# Editing a minibinder against a Geobacter lipocalin-like protein

Our target was a lipocalin-like domain-containing protein from an unclassified Geobacter, possibly just one domain of it.

Target sequence: MKRSLCLITIFMLIAIGCSKPETRLIGKWKSPTVQGFVAEFNKDNTGFTSTVVPGHAGKIAAEMNKLPFKWTISKDGKIKINEDKAEYFGKLAGNTLELEVNGATVVLEKAK

Against it we had a helical minibinder of 63 residues.

Starting binder: MKKLAKLKEELAIYEARVERQKDPYEKIIESDDFSDEEKLVAKYVLDQFEKKVKEIEKAIEKL

This is the structural model for those sequences.
Amino acid sequence: MKRSLCLITIFMLIAIGCSKPETRLIGKWKSPTVQGFVAEFNKDNTGFTSTVVPGHAGKIAAEMNKLPFKWTISKDGKIKINEDKAEYFGKLAGNTLELEVNGATVVLEKAK
Amino acid sequence: MKKLAKLKEELAIYEARVERQKDPYEKIIESDDFSDEEKLVAKYVLDQFEKKVKEIEKAIEKL
């Protein structure tokens, strides 16, 4: 009775406080450093990166700028991204996505 | 320094973009299957990415 309620309460609080990494990753992420750089992660383990080019040229190029990828994520938030000829690794840390690209850490924030 | 780290992050993004977009855009430019506007846009966009890489490299050199 009291122990069972405490266990259920603790389990529910743990589940609420530790959202599945997939759920937190799915969506749109933007770079605060490079305006217009976006990564989108889809439910079906696909996604794409793109870089927005402003103006008329950007509207014409919008689809051509998307580079598709596939992804997986572990329980500890480690991410593997496969894009055609390239493999990237990353980490989900709270509301921040960190990608290792060419020896640098690229930091993305969840878009609203 | 955080300024260098930001420039390296920007460089990584644009370098990866140039590397991954170059072949698709060059095929568009050389193809008869695309409009003149599409070819001009592809060339312009690739040139902008390459130009950005050089600008960032120069900014890093000044540090």
């Amino acid at each position: 009775m009291k122990r069972s309620l405490c266990l259920i309460t603790i389990f529910m609080l743990i589940a609420i406080g530790c959202s599945k990494p997939e759920t937190r990753l799915i969506g749109k992420w933007k770079s605060p450093t490079v305006q217009g750089f976006v990564a989108e992660f889809n439910k079906d383990n696909t996604g794409f990166t793109s870089t927005v080019v402003p103006g008329h040229a950007g509207k014409i190029a919008a689809e051509m700028n998307k580079l598709p990828f596939k992804w997986t994520i572990s329980k500890d938030g480690k991410i593997k991204i496969n894009e055609d000829k390239a493999e990237y690794f990353g980490k989900l840390a709270g509301n921040t996505l960190e990608l290792e690209v060419n020896g640098a850490t690229v930091v993305l924030e969840k878009a609203k | 320094m955080k300024k260098l780290a930001k420039l390296k992050e920007e460089l990584a993004i644009y370098e990866a973009r140039v590397e991954r977009q170059k072949d698709p855009y060059e095929k568009i430019i050389e193809s008869d299957d695309f409009s003149d506007e599409e070819k001009l846009v592809a060339k312009y966009v690739l040139d902008q990415f390459e130009k950005k890489v050089k600008e960032i490299e120069k900014a890093i050199e000044k540090l």

The site ran from a greasy patch on the target (V34, F37, V101, V106), past polar T49, T51 and N65, to L67 and the acidic pair E83 and D84. The binder's first helix lay along this stretch, while its second faced the target's V53, I60 and A61.

Every structure and every effect on binding here was computed, not measured. Each mutant was built on the best design so far, the current lead, and compared with it. Throughout, edited residues belong to the binder and their contact partners to the target.

## R to L at position 20, P to K at position 24

We began on the first helix. R20 lay against L67 and formed a salt bridge with E83, while P24 had no lasting contact.

The modelled interaction got stronger, and this mutant became the current lead. L20 lost the bridge but kept the packing. K24 hydrogen-bonded to the backbone of M64 and K66, and the binder's K27 paired with D84. Removing a proline may also have steadied the helix.

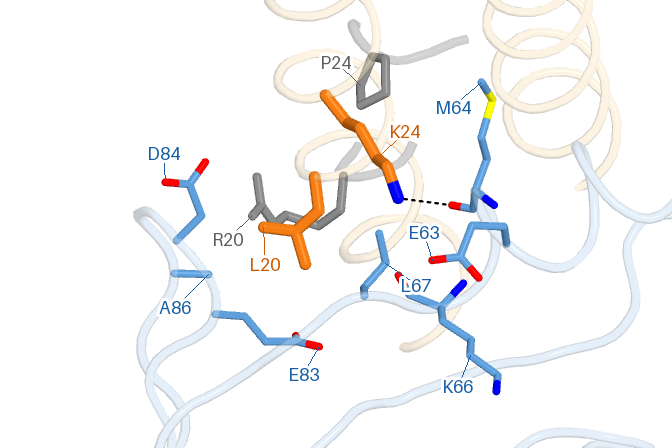
R to L at position 20 and P to K at position 24 near target M64, K66, L67 and E83, with old side chains gray, new ones orange and target residues blue. Each close-up shows one of several predicted models, with close polar atoms joined by dashes; the text counts only contacts that most of the models share.

## D to R at position 23, K to R at position 27

D23 sat near the like-charged D84, which K27 already engaged.

The prediction was essentially unchanged, so the current lead stayed. Both arginines formed salt bridges with D84. Perhaps sharing an exposed carboxylate added little.

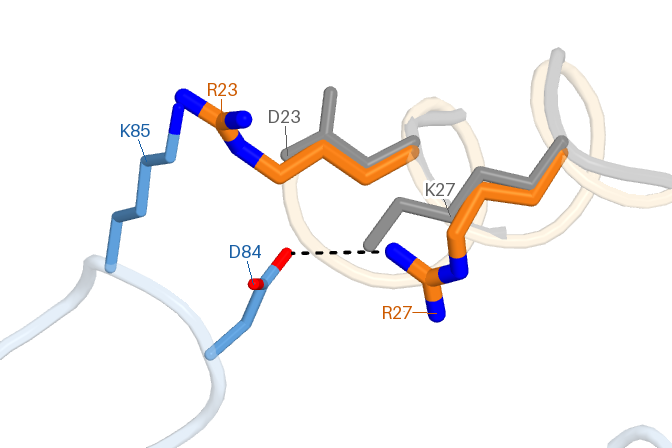
D to R at position 23 and K to R at position 27 beside target D84 and K85.

## Y to W at position 14, V to Y at position 45

Y14 hydrogen-bonded to T51, and V45, on the second helix, rested on A61.

This mutant underperformed in silico. Y45 reached V53, M64 and N65, but W14 lost the hydrogen bond, and the binder's K27 let go of D84. Extra packing apparently did not repay the polar losses.

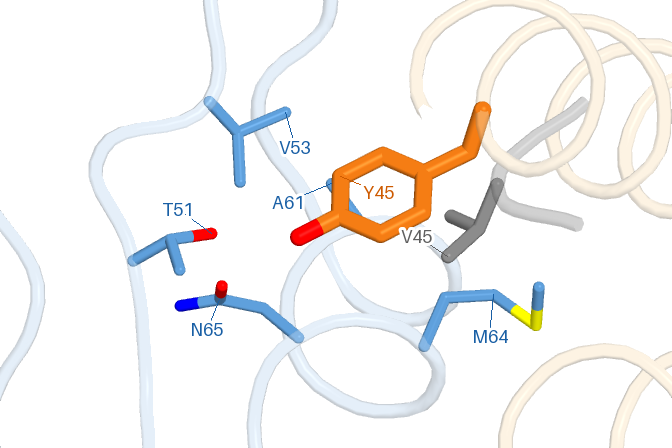
V to Y at position 45 among target V53, A61, M64 and N65.

## E to L at position 9, A to H at position 12

E9 hydrogen-bonded to T33 and the V107 backbone. A12 nestled against V101.

The pair was predicted to impair binding. H12 found N102 and A104, while L9 touched only V34. Leucine's side chain cannot hydrogen-bond, which may have been the cost at this strand edge.

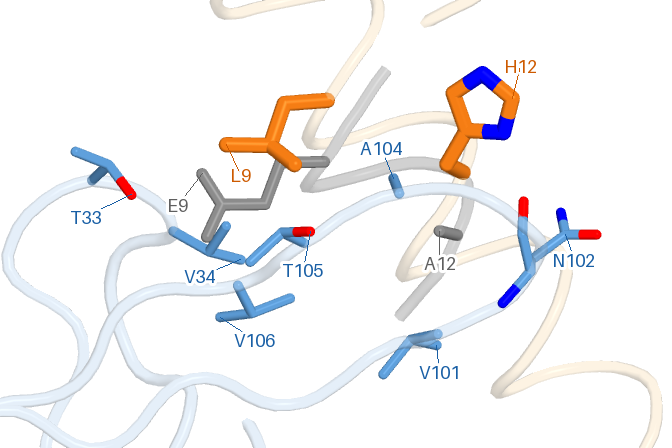
E to L at position 9 and A to H at position 12 near target T33, V34, V101 and N102.

## Q to F at position 21, V to Y at position 45

Q21 touched L67 and hydrogen-bonded to the M64 backbone; V45 contacted A61.

The mutant came out level in the prediction and was not kept. F21 retained only the packing, while Y45 spread across V53, M64 and N65 and bonded to the A61 backbone. Gains and losses may have cancelled.

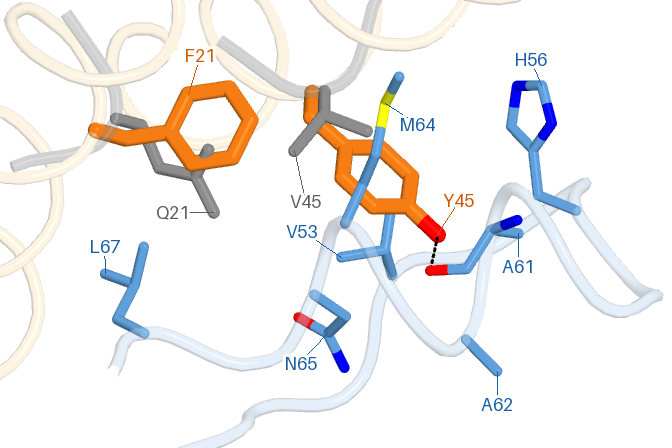
Q to F at position 21 and V to Y at position 45 near target A61, M64, N65 and L67.

## R to T at position 17, D to W at position 23

R17 hydrogen-bonded to T49 and N65 and lay against S50, T51 and L67. D23 was still next to D84.

The modelled interaction got far weaker, and the binder could not be placed reliably. Threonine is probably too short to replace arginine's network, although the tryptophan may have contributed.

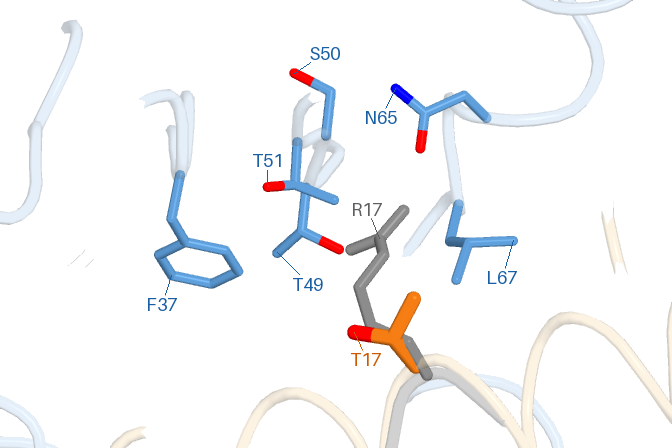
R to T at position 17, laid onto the earlier design's pose, near target T49, T51, N65 and L67.

## E to Q at position 9, I to R at position 28

E9 was bonded to T33 and the V107 backbone, and I28 leaned on M64.

This one came out behind in the prediction. Q9 kept only the backbone bond, and R28 still touched M64. The binder's R17 and K24 both lost hydrogen bonds, so a charge beside the methionine may have unsettled its neighbours.

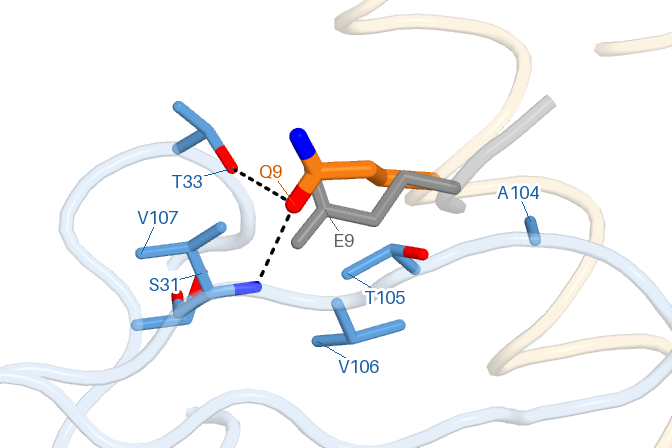
E to Q at position 9 beside target T33, V106 and V107.

## E to A at position 15, R to V at position 17

E15 only grazed N102, whereas R17 held its network around T49 and N65.

Predicted binding fell sharply. A15 made no lasting contact, and the binder shifted, leaving V17 on V34 and F37. That suggested greasy contact was no substitute for the arginine's hydrogen bonds.

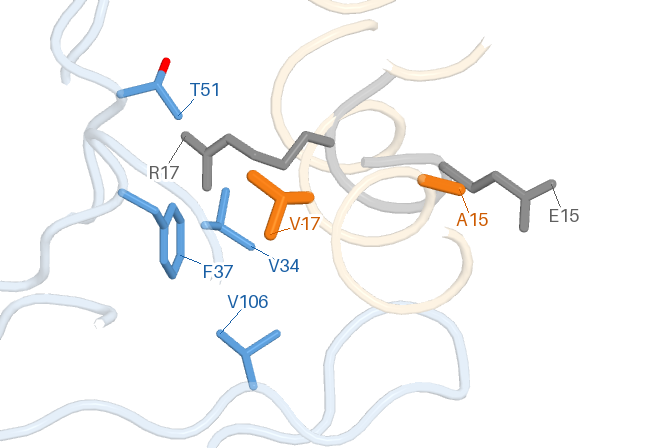
E to A at position 15 and R to V at position 17 near target V34, F37 and T51, with the old binder laid onto the new pose.

## E to Q at position 9, R to L at position 17, D to R at position 23

These residues spanned the site: E9 at T33 and V107, R17 at T49 and N65, and D23 near D84.

The mutant underperformed in silico. The binder shifted again, with L17 on V34 and F37 and Q9 disengaged. R23 found E83 and Y88, but that apparently could not offset losing the central arginine.

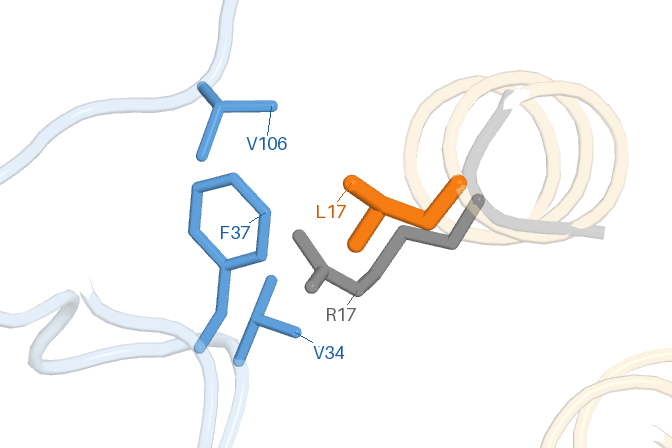
R to L at position 17 near target V34, F37 and V106, with the old binder laid onto the new pose.

## I to M at position 13, Y to F at position 14, E to P at position 15

I13 filled the patch of V34, F37 and V106. Y14 bonded to T51, and E15 brushed N102.

Together the edits weakened the modelled interaction. M13 kept the same partners, F14 touched V34 and T51 without a hydrogen bond, and P15 had no steady partner. A mid-helix proline was a plausible culprit, though it was not tested alone.

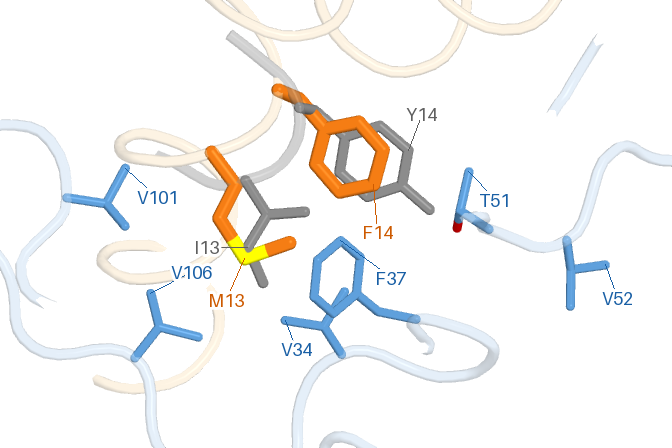
I to M at position 13 and Y to F at position 14 against target V34, F37, T51 and V106.

## E to V at position 10, F to L at position 49

E10 touched V34, and F49 covered T51 and N65.

Predicted binding hardly moved, and the current lead stood. V10 still met V34, while L49 only skimmed T51. Neither original side chain seemed essential.

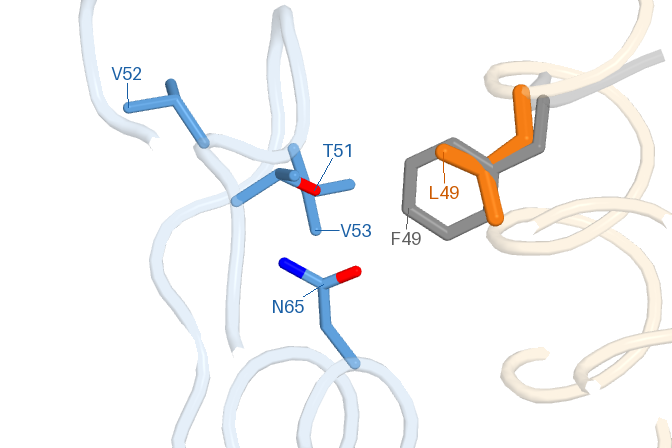
F to L at position 49 near target T51, V53 and N65.

## L to G at position 20, D to R at position 23

L20 pressed on L67 and E83, and D23 faced the negative charge of D84.

This mutant came out far ahead in the prediction and became the current lead. G20 made almost no contact, but R23 bridged both E83 and D84 and lay against K85. R23 had brought no gain earlier beside L20, so glycine probably gave it room to reach the acidic pair.

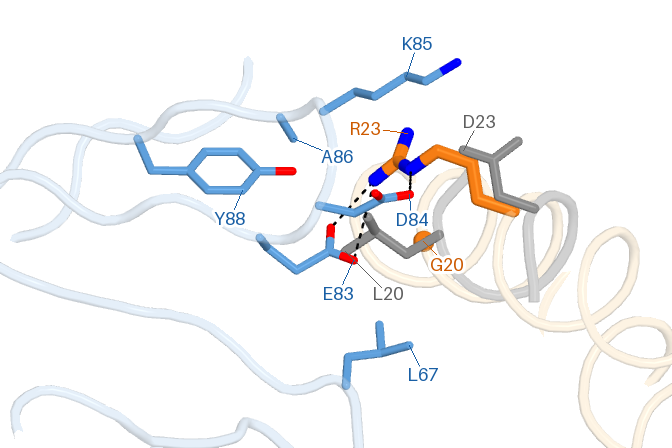
L to G at position 20 and D to R at position 23 near target L67, E83, D84 and K85.

## I to V at position 28, V to Y at position 45

I28 sat against M64, and V45 now touched V53.

The modelled interaction got weaker. Y45 again made broad contact, bonding to the A61 backbone, but V28 scarcely reached M64. The shorter side chain may have left the methionine less well covered.

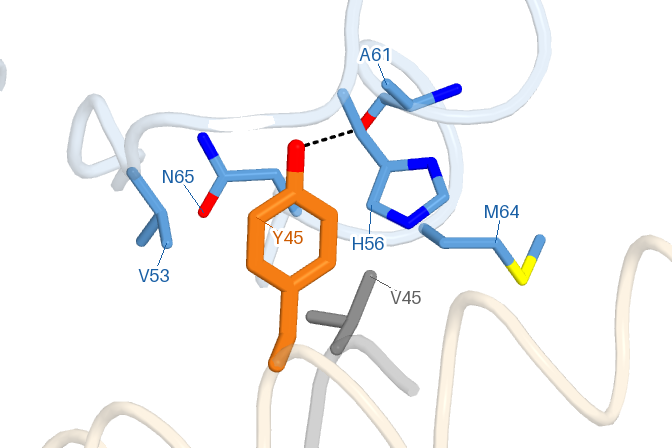
V to Y at position 45 among target V53, A61, M64 and N65.

## G to R at position 20, A to L at position 42

G20 was only just in reach of L67 and E83, while A42 contacted M64.

These edits were predicted to impair binding severely. L42 stayed on M64. R20 took up E83 and bonded to the P68 backbone, while the binder's R23 lost E83. This fitted the idea that position 20 needed to stay small, though crowding from the leucine was also possible.

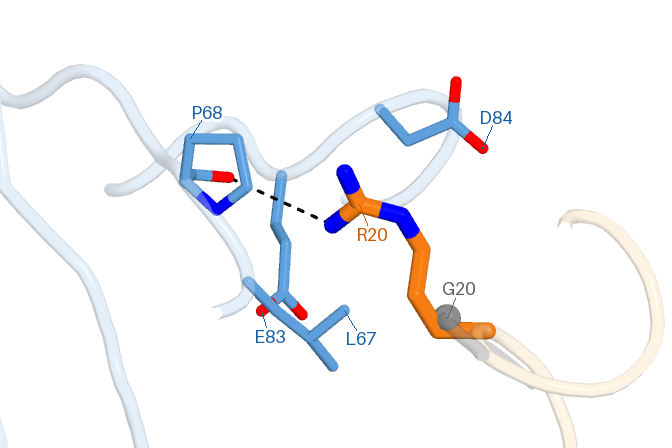
G to R at position 20 beside target L67, P68, E83 and D84.

## K to R at position 8, I to V at position 28, V to L at position 41

K8 grazed A104, I28 touched M64, and V41 rested on I60 and A61.

The mutant fell behind in the prediction. R8 remained peripheral and L41 added M64, but V28 again drew back from it. The binder's R23 also lost E83, hinting at a subtle change in seating.

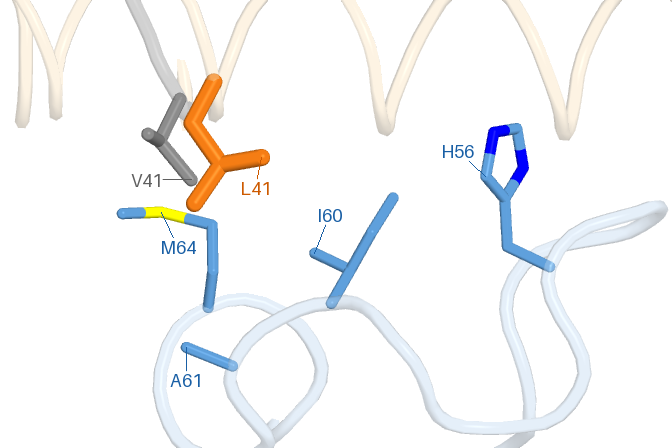
V to L at position 41 against target I60, A61 and M64.

## K to I at position 24, V to D at position 41

K24 hydrogen-bonded to the backbone of E63, M64 and K66, where a target helix ends. V41 sat on I60 and A61.

In silico, this mutant underperformed. I24 kept only its packing on M64, and D41 hardly met I60. Both had plausible costs: isoleucine cannot cap backbone carbonyls, and aspartate suits a greasy surface poorly.

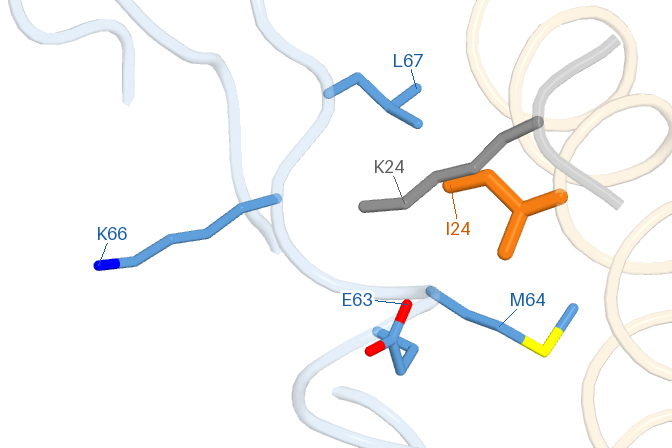
K to I at position 24 near target E63, M64, K66 and L67.

## K to E at position 27, V to L at position 45

K27 formed a salt bridge with D84, and V45 touched V53.

Predicted binding declined. L45 added A61 and M64, but E27 put a negative charge beside D84. Repulsion was the likeliest explanation.

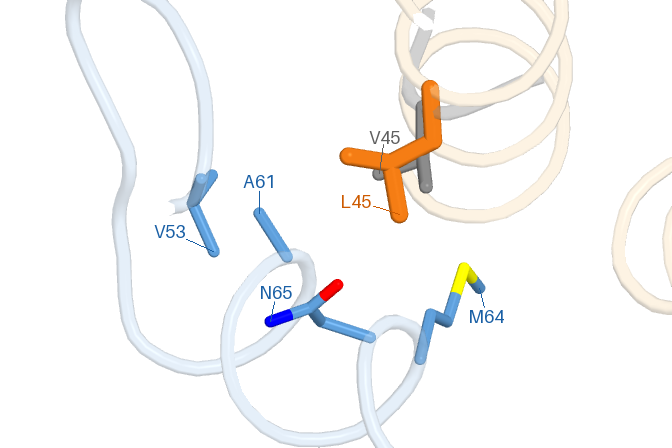
V to L at position 45 among target V53, A61 and M64.

## E to Q at position 9, E to A at position 10, Q to N at position 21

E9 bonded to T33 and the V107 backbone, E10 touched V34, and Q21 lay on L67 and bonded to the M64 backbone.

This mutant outperformed the current lead in silico and replaced it. Q9 kept the V107 bond, A10 made only slight contact, and N21 stayed on L67. Elsewhere, the binder's R17, F34 and V45 gained packing. The contacts did not clearly explain the gain, and Q9 had also appeared in losing mutants.

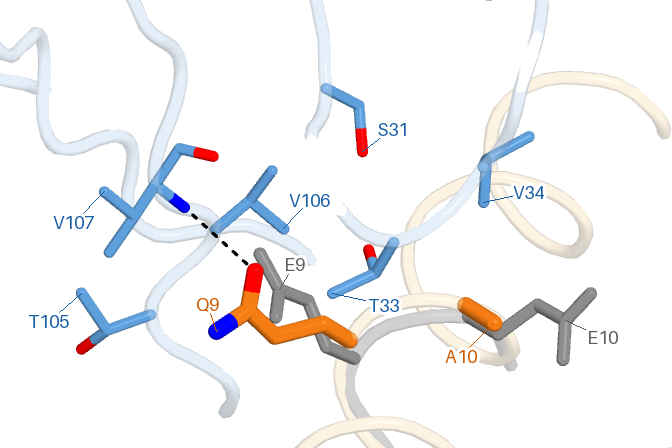
E to Q at position 9 and E to A at position 10 near target T33, V34, V106 and V107.

## E to Q at position 15, V to Y at position 45

E15 brushed N102, and V45 now contacted V53, A61 and N65.

The modelled interaction got weaker. Q15 remained marginal. Y45 bonded to the H56 backbone, while the binder's R17 lost packing on F37 and T49. The ring may have nudged the interface out of register.

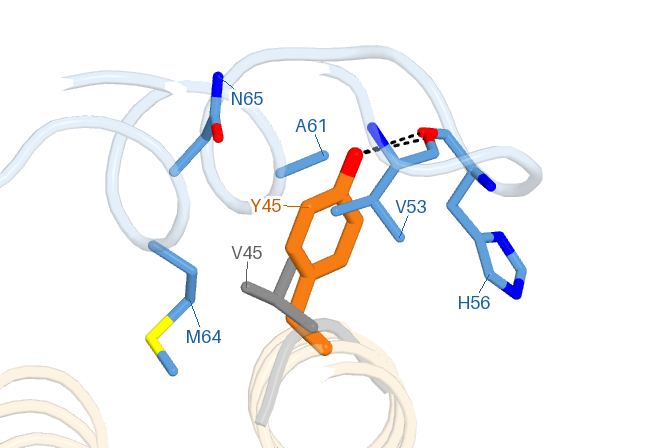
V to Y at position 45 near target V53, H56, A61 and M64.

## What this target wants from a binder

The best design carried Q9, A10, G20, N21, R23 and K24. It came out far ahead of the start in the prediction, with a confidently modelled interface.

Final binder: MKKLAKLKQALAIYEARVEGNKRKYEKIIESDDFSDEEKLVAKYVLDQFEKKVKEIEKAIEKL

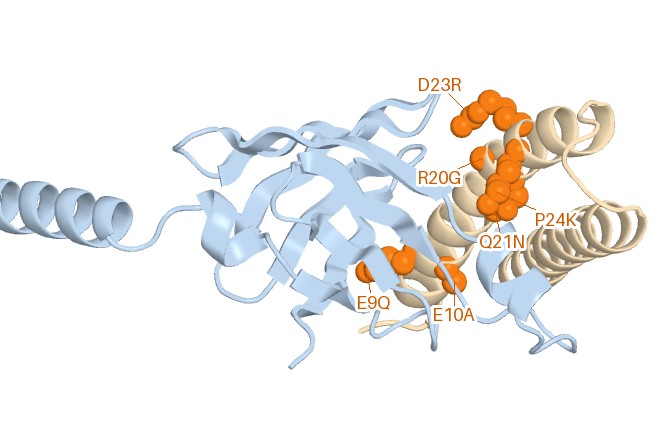
The final complex, with the target pale blue, the binder pale orange and side chains differing from the start as orange spheres.

The predictions favored arginine at binder position 17, hydrogen-bonded to the target's T49 and N65. Every mutant replacing it lost ground and either shifted or could not be placed. They also favored positive charge further along that helix: K24 at the target's backbone carbonyls, and R23 and K27 facing its D84, with glycine at position 20 apparently making room.

Around that polar core, the models favored modest hydrophobic side chains: binder I13 on the target's V34, F37 and V106, I28 on M64, and V41 and V45 against I60, A61 and V53. Position 9 seemed to suit a polar residue able to bond to the target's V107 backbone.

The things to avoid, by these predictions, were acids near the target's D84 or I60, bulk at binder position 20 beside R23, and proline within the first helix. Larger residues at position 45 added contacts but never featured in an improved mutant. Because edits always came in groups, each of these preferences remained an inference.